A minibinder against clostridial ribosome-binding factor A

Target sequence: MKIRSFMAKYRLQRINDEIVREMTRILRQVKDPRVTSYMTVVTGCDISPDFKYAKIYYSFLDPADETEAALIRAEIKKGLISAHGFIRRELAAGLNLRVTPELTFVADTSAEYGSHVDAVLKQIKAEDEARPKPAADEAEPAE

Starting binder, 69 residues: QNNYLPLKLGRPALLPLSDDKFIKMSLLPNGNVKVVVYEYEGRSDKVLREYEVPLKDVYELVKRIIKEQ

The two are predicted to dock like this:
């Protein structure tokens, strides 16, 4: 039944969005200086279909070169792990789920302006050069 | 200054301002970042402010938004 599969996938997406919001709220309350020394952000969540496990993707906004960024990501991860019990307890209080997932913190290493944006722009340019009239790639950014 | 800001098309980053206010940052195809300050009201989001800035300007904009709270 394709309708049931679609509804299940849609429900997981909404749960991921709720977890991202709750994790973001909880980050304000984390006191570990390895987290609070940076503008730590949540970029995503990947909950398992049985709700037992969730990967929480995090990053930071502070300017850094590549070497500094690797060190900062490692420091934030240590702080999140150290605060894991607090974070999971707060998540349980804020979520509307029967079971609170076990959390794994995963650094989101998607490049900022330098590598990730450049790859997207190169792809768009290559598509334009391959066609006399661009496909609707100027379709607007998400909603 | 380095531009190591980990944003992707389709994966926004979320930063807290208060219990119910957030900054949502989304990379646009033109390379700019849409920065939205919103309040979550339990069923819907209320957009309070919206900006579009170059990626290199996101950190300073966000610092200013936080300071103004």
């Amino acid at each position: 039944m394709k309708i049931r599969s679609f509804m299940a996938k849609y429900r997981l997406q909404r749960i991921n969005d709720e977890i991202v919001r709750e994790m973001t709220r909880i980050l304000r309350q984390v006191k570990d200086p390895r987290v609070t020394s940076y503008m730590t952000v949540v970029t995503g969540c990947d909950i398992s279909p049985d709700f037992k496990y969730a990967k929480i993707y995090y990053s930071f906004l502070d300017p850094a070169d590549e070497t500094e960024a690797a060190l900062i990501r490692a420091e934030i991860k240590k702080g999140l792990i150290s605060a894991h019990g607090f974070i999971r307890r707060e998540l349980a209080a804020g979520l509307n789920l029967r079971v609170t997932p076990e959390l794994t913190f995963v650094a989101d290493t998607s490049a900022e302006y330098g590598s990730h944006v450049d790859a997207v722009l190169k792809q768009i340019k290559a598509e334009d050069e391959a066609r006399p009239k661009p496909a609707a790639d100027e379709a607007e950014p998400a909603e | 200054q380095n531009n190591y800001l980990p944003l992707k098309l389709g994966r926004p980053a979320l930063l807290p301002l208060s219990d119910d206010k957030f900054i949502k940052m989304s990379l646009l195809p033109n390379g700019n970042v849409k920065v939205v300050v919103y309040e979550y009201e339990g069923r819907s989001d209320k957009v309070l402010r919206e900006y579009e800035v170059p990626l290199k300007d996101v950190y300073e904009l966000v610092k200013r938004i936080i300071k103004e709270q």

The site on ribosome-binding factor A spanned a helix bearing R21, T24, R25 and R28, a strand around V41 and V42, and loops carrying M39, L61 and D108. The binder's first strand paired with the target's strand, while its helix lay against target M39 and L61. All structures and outcomes here were computed, with predicted complexes judged at the interface, and none was measured.

Step 1 replaced binder L with M at position 28 and I with Y at position 66. L28, in the second strand, had no stable target contact, and I66, in the helix, packed on target M39. The variant was predicted to be a weaker binder than the starting design, which remained the running best. Y66 still met M39, but the binder shifted and its L15 lost that methionine. The larger ring may have fitted poorly, though its effect was not separated from that of M28.

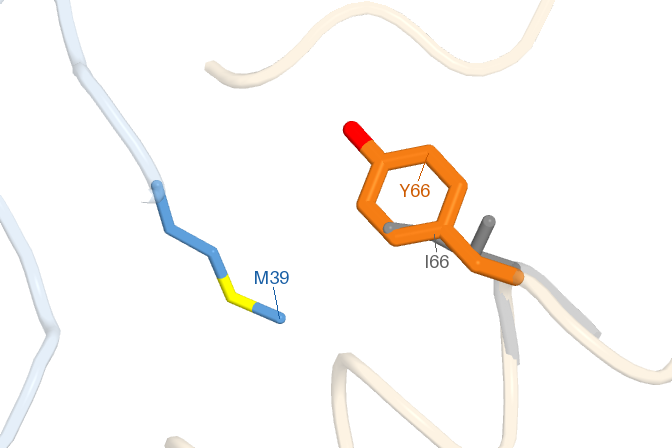
I to Y at position 66 near target M39, with the old binder overlaid on the new pose, the old side chain gray, the new one orange and target residues blue. Dashes in these pictures mark polar contacts in a single prediction; some don't hold up in repeat predictions, and the text doesn't count them.

Step 2 made two helix replacements, L to F at position 55 and Y to K at position 59. L55 had no regular partner, whereas Y59 lay against target M39, L61, D62 and P63. The bottom line was far poorer predicted binding. No reliable bound arrangement emerged. Losing a broad aromatic surface over this largely nonpolar patch is a plausible cause, although F55 may have contributed.

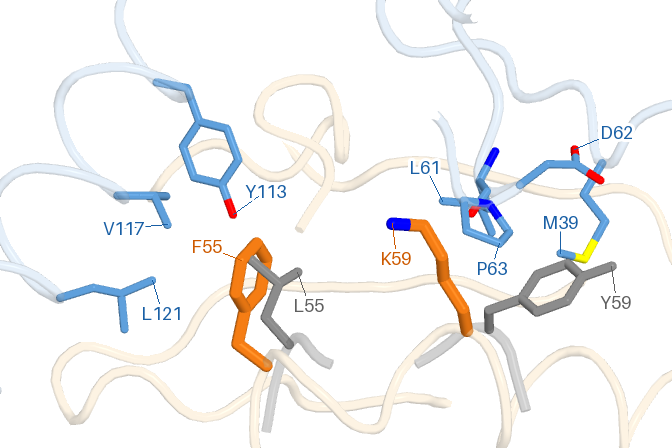
Y to K at position 59 and L to F at position 55, with target M39, L61, D62 and P63.

Step 3 changed L to M at position 15 and K to A at position 67. L15, in the first strand, touched target M39 and V41, while K67 made no lasting contact. In short, binding was likely better, and this variant became the running best. M15 kept only V41. Elsewhere, binder P16 traded target T24 for L27, and binder D45 formed a salt bridge with target R21. Flexible methionine may have let the strand settle better, but neither replacement was tried alone.

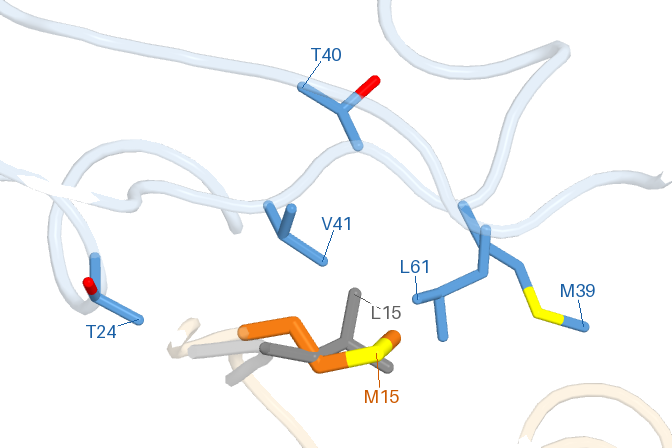
L to M at position 15, with target M39, T40, V41 and L61.

Step 4 changed N to Y at position 2 and V to F at position 62. N2 only grazed target A64, and V62, in the helix, packed on target L61. Built from the running best, the variant was modelled as the weaker binder. Y2 found no stable partner, and F62 reached target M39 as well as L61. The extra bulk may have crowded a patch already covered by binder Y59 and I66.

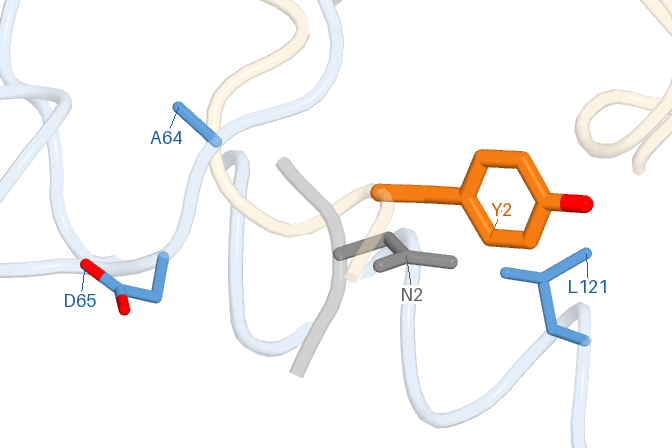
N to Y at position 2, with target A64 and D65.

Step 5 made two replacements in the N-terminal loop, N to P at position 2 and P to K at position 6. N2 brushed target A64, and P6 rested on target S59 and D108. The net result was improved predicted binding, and both were carried into the new running best. P2 lightly touched target P63 and A64, and K6 target S59 and T109. Farther off, binder Y40 gained target R25, binder G42 made a backbone hydrogen bond to target R21, and binder F22 lost its packing. The new side chains' faint contacts did not explain the gain.

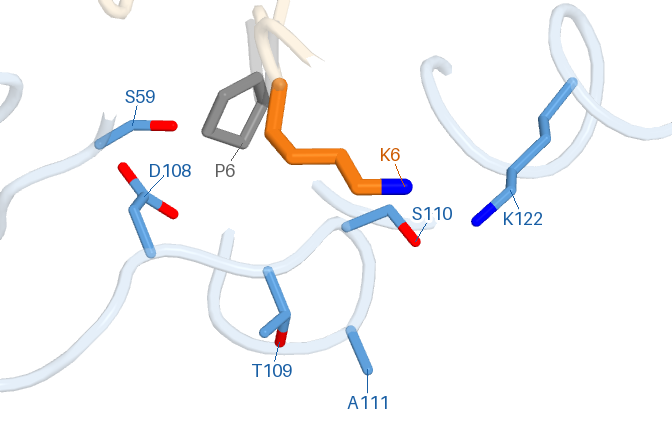
P to K at position 6, with target S59, D108 and T109.

Step 6 changed N to P at position 3 and K to R at position 8, in the same loop. N3 skimmed target P63, and K8 by now formed a salt bridge with target D108. Put briefly, binding was likely much worse. P3 remained marginal, and R8 held no consistent contact. Keeping the positive charge did not keep the bridge, perhaps because arginine differs in reach and shape, or because proline altered the loop.

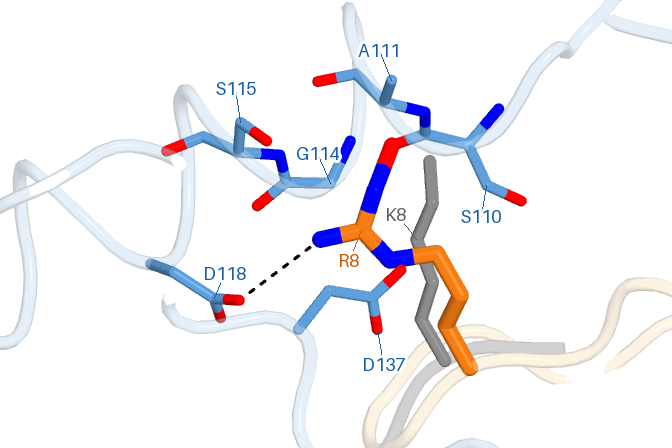
K to R at position 8 near target S110 and A111, with the old binder overlaid on the new pose.

Step 7 changed K to E at position 8 and P to K at position 16. K8 paired with target D108, and P16, in the first strand, packed on target L27 and R28. This variant was predicted to bind far more weakly than the running best. E8 hydrogen-bonded to target H116 but sat near the like-charged D108. K16 lay against target T24, R25 and R28, and the salt bridges from binder D19 to R28 and from D45 to target R21 disappeared. Charge repulsion at either position could account for the decline.

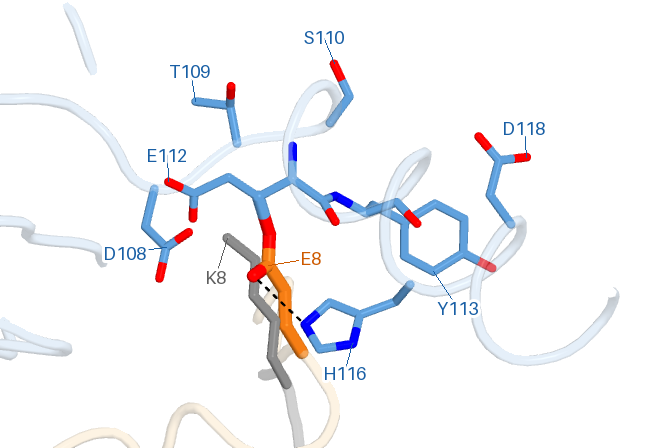
K to E at position 8, with target D108, E112 and H116.

Step 8 changed K to T at position 6 and A to Q at position 13. K6 had only glancing contact with target S59 and T109, and A13, in the first strand, sat on target V41. The upshot was poorer predicted binding. T6 hydrogen-bonded to S59 and packed on target D108, while Q13 reached target T43 as well as V41. The added contacts did not explain the loss, though glutamine may have been too large for a spot that suited alanine.

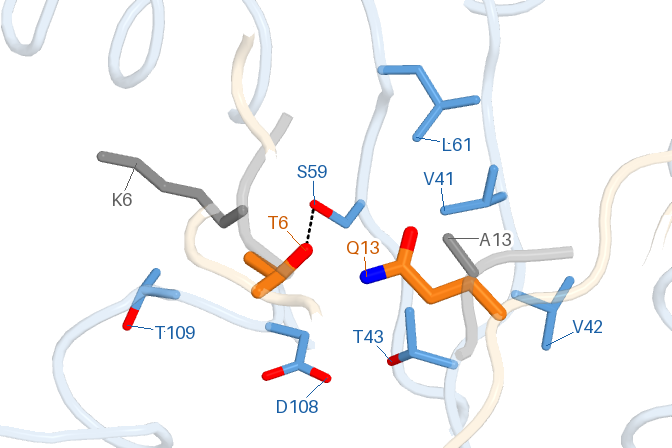
K to T at position 6 and A to Q at position 13, with target V41, T43, S59 and D108.

Step 9 changed L to P at position 9 and L to Q at position 14. L9, in the loop, had no settled partner. L14 packed on target V20 and T24 and shared a backbone hydrogen bond with target V42. In short, binding was likely about the same, and the running best stood. P9 stayed clear of the target, and Q14 lost V20 but kept T24 and the hydrogen bond. Backbone pairing may therefore matter more here than the leucine side chain.

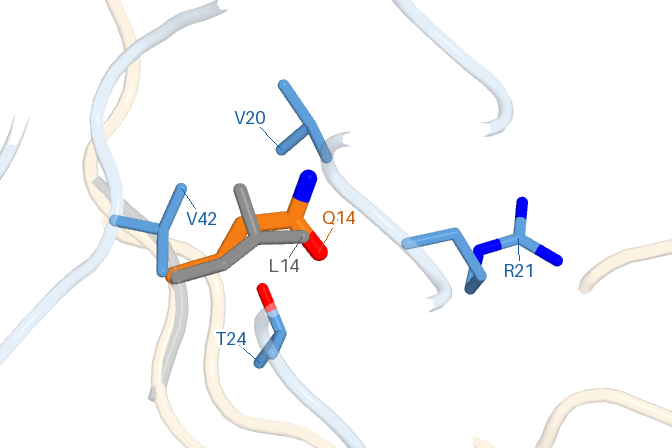
L to Q at position 14, with target V20, T24 and V42.

Step 10 changed A to K at position 13 and E to Y at position 41. A13 sat on target V41, and binder E41, in a loop, just reached target R21. The variant was computed to be a much weaker binder than the running best. Its placement on the target was too uncertain to assign contacts. As with glutamine, a long side chain at 13 may have obstructed the paired strands, although removing an acid near R21 could also have hurt.

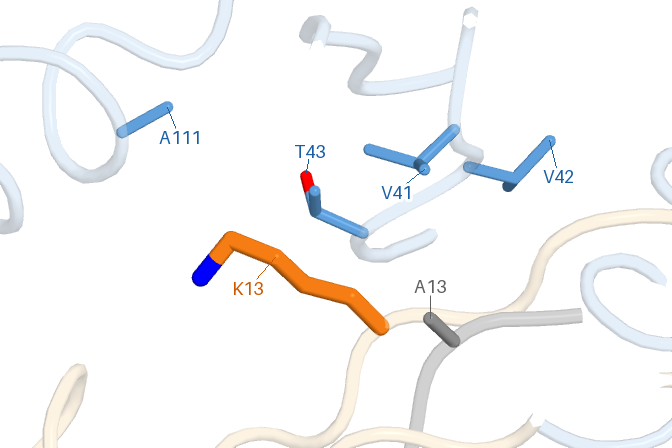
A to K at position 13, with target V41, V42 and T43.

Step 11 changed D to P at position 19 and V to L at position 62. D19, in a loop, formed a salt bridge with target R28, and V62 touched target L61. The bottom line was much poorer predicted binding. P19 only brushed target R25 and R28, and L62 added target M39, as phenylalanine had. The lost charge pair was a likely cost, and the larger side chain at 62 may have been another.

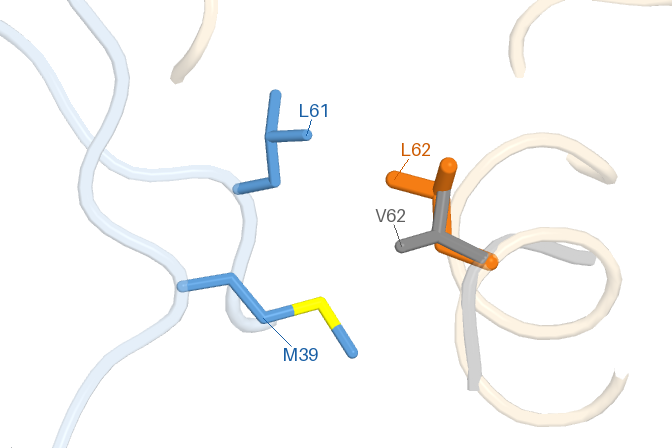
V to L at position 62, with target M39 and L61.

Step 12 changed P to T at position 16 and R to L at position 43. P16 rested on target L27 and R28, while R43, in a loop, had no persistent contact. The short version was that binding was likely far worse. T16 hydrogen-bonded to target T24 and the backbone of T24 and R25, but left L27. The binder shifted, and its D45 lost target R21. Since uncharged threonine fared badly as lysine had, proline's rigid, nonpolar ring may be what suited this spot.

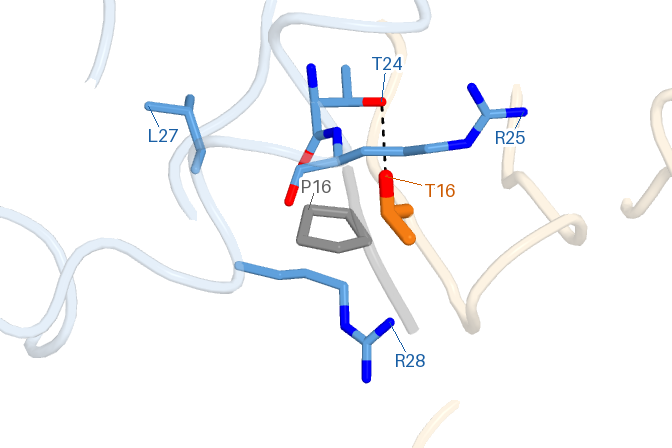
P to T at position 16, with target T24, R25, L27 and R28.

Step 13 changed N to V at position 3 and Y to F at position 4. N3 grazed target P63, and Y4 packed on target F60, E66 and A69. Against the running best, this was predicted to be the weaker binder. V3 still only grazed P63, F4 had no stable contact, and binder D45 lost its bridge. Tyrosine's hydroxyl may have helped seat the ring on this partly polar surface, though V3 could have disturbed the loop.

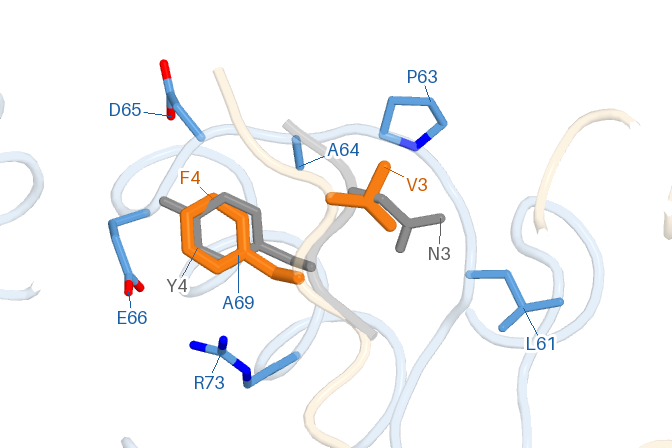
Y to F at position 4 and N to V at position 3 near target P63, E66 and A69, with the old binder overlaid on the new pose.

Step 14 changed L to F at position 9 and D to F at position 45. L9 lacked a regular partner, and D45, in a loop, paired with target R21. The net result was poorer predicted binding. The binder shifted, F9 just reached target H116 and V120, and F45 made no lasting contact. That light touch probably could not repay the lost salt bridge.

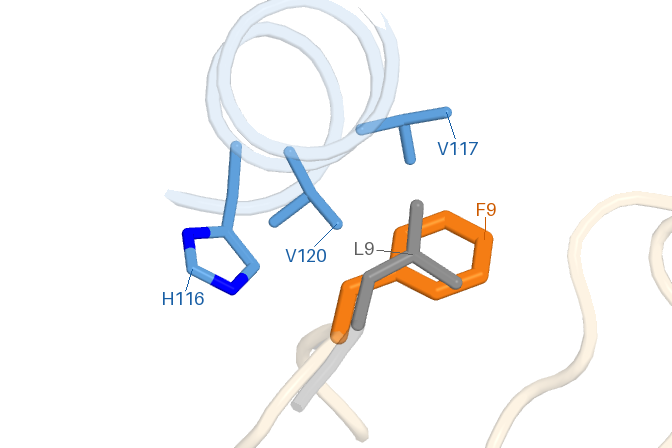
L to F at position 9 near target H116 and V120, with the old binder overlaid on the new pose.

Step 15 changed P to M at position 2 and P to K at position 16. P2 skimmed target P63 and A64, and P16 packed on target L27 and R28. Put briefly, binding was likely much worse. M2 packed more fully on P63 and A64. K16 again left L27 for target T24, R25 and R28, and binder D19 again lost its bridge to R28. The repeat with a different accompanying replacement suggests that lysine was a poor match for this arginine-rich helix.

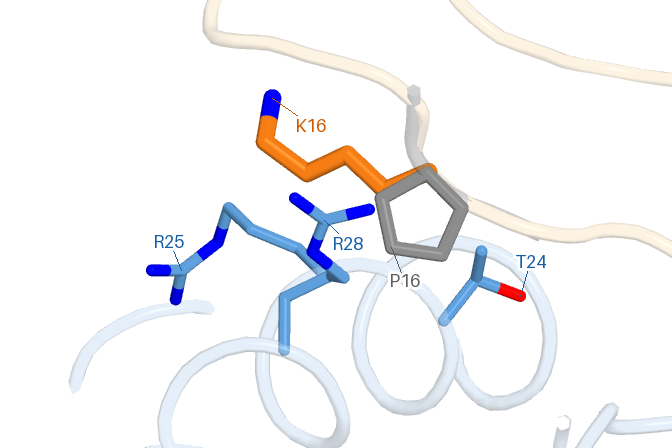
P to K at position 16, with target T24, R25 and R28.

Step 16 changed L to V at position 7 and L to S at position 17. L7, in the loop, had no stable target contact, and L17, in the first strand, lightly touched target R28. The variant was expected to bind far more weakly than the running best. No dependable complex was predicted, which such sparse contacts did not explain. The leucines may have supported the binder's own fold.

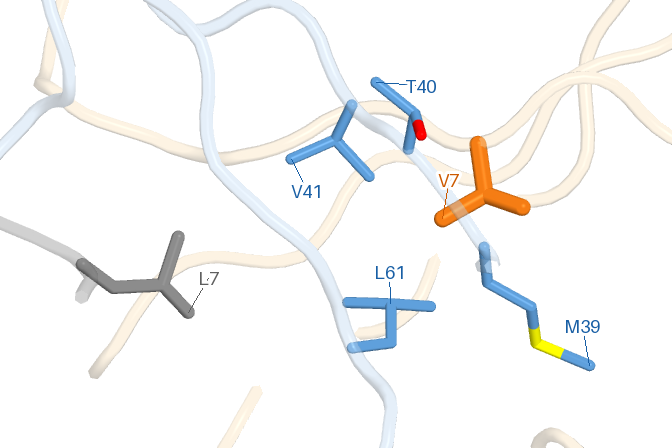
L to V at position 7, with the variant laid onto the earlier design's pose near target M39, V41 and L61.

The best design overall came from step 5 and carried P2, K6, M15 and A67. It was predicted to bind far better than the start, with a confidently modelled interface.

Final sequence: QPNYLKLKLGRPALMPLSDDKFIKMSLLPNGNVKVVVYEYEGRSDKVLREYEVPLKDVYELVKRIIAEQ

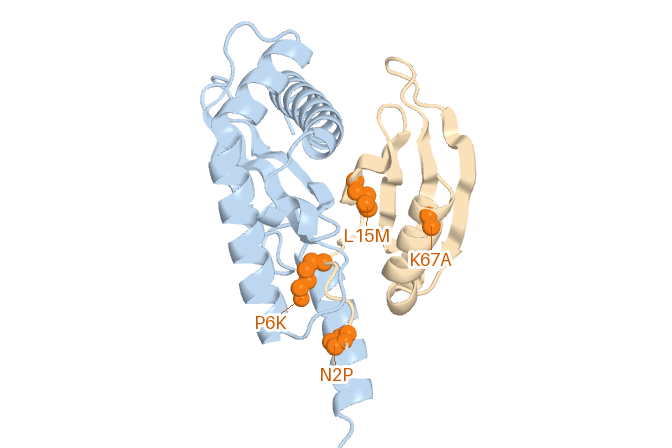
The final complex, with the target pale blue, the binder pale orange and side chains that differ from the start as orange spheres.

Because replacements came in pairs, single-position preferences remain inferences. The predictions favor a binder strand paired with target V42 through position 14, where leucine or glutamine served, with small A13 and flexible M15 over target V41 and proline at 16 against target L27 and R28. They favor covering target M39 and L61 with aromatic Y59, compact V62 and I66, and seating Y4 against target F60, E66 and A69. Around these, they favor complementary charges, with binder K8 and R11 at target D108, D19 at target R28 and D45 at target R21.

The predictions disfavor larger side chains at binder positions 13, 62 and 66, lysine or threonine at 16, giving up the salt bridges, and trimming L7 and L17 together. Added contacts often came with weaker predicted binding, so fit and charge appeared to matter more than reach.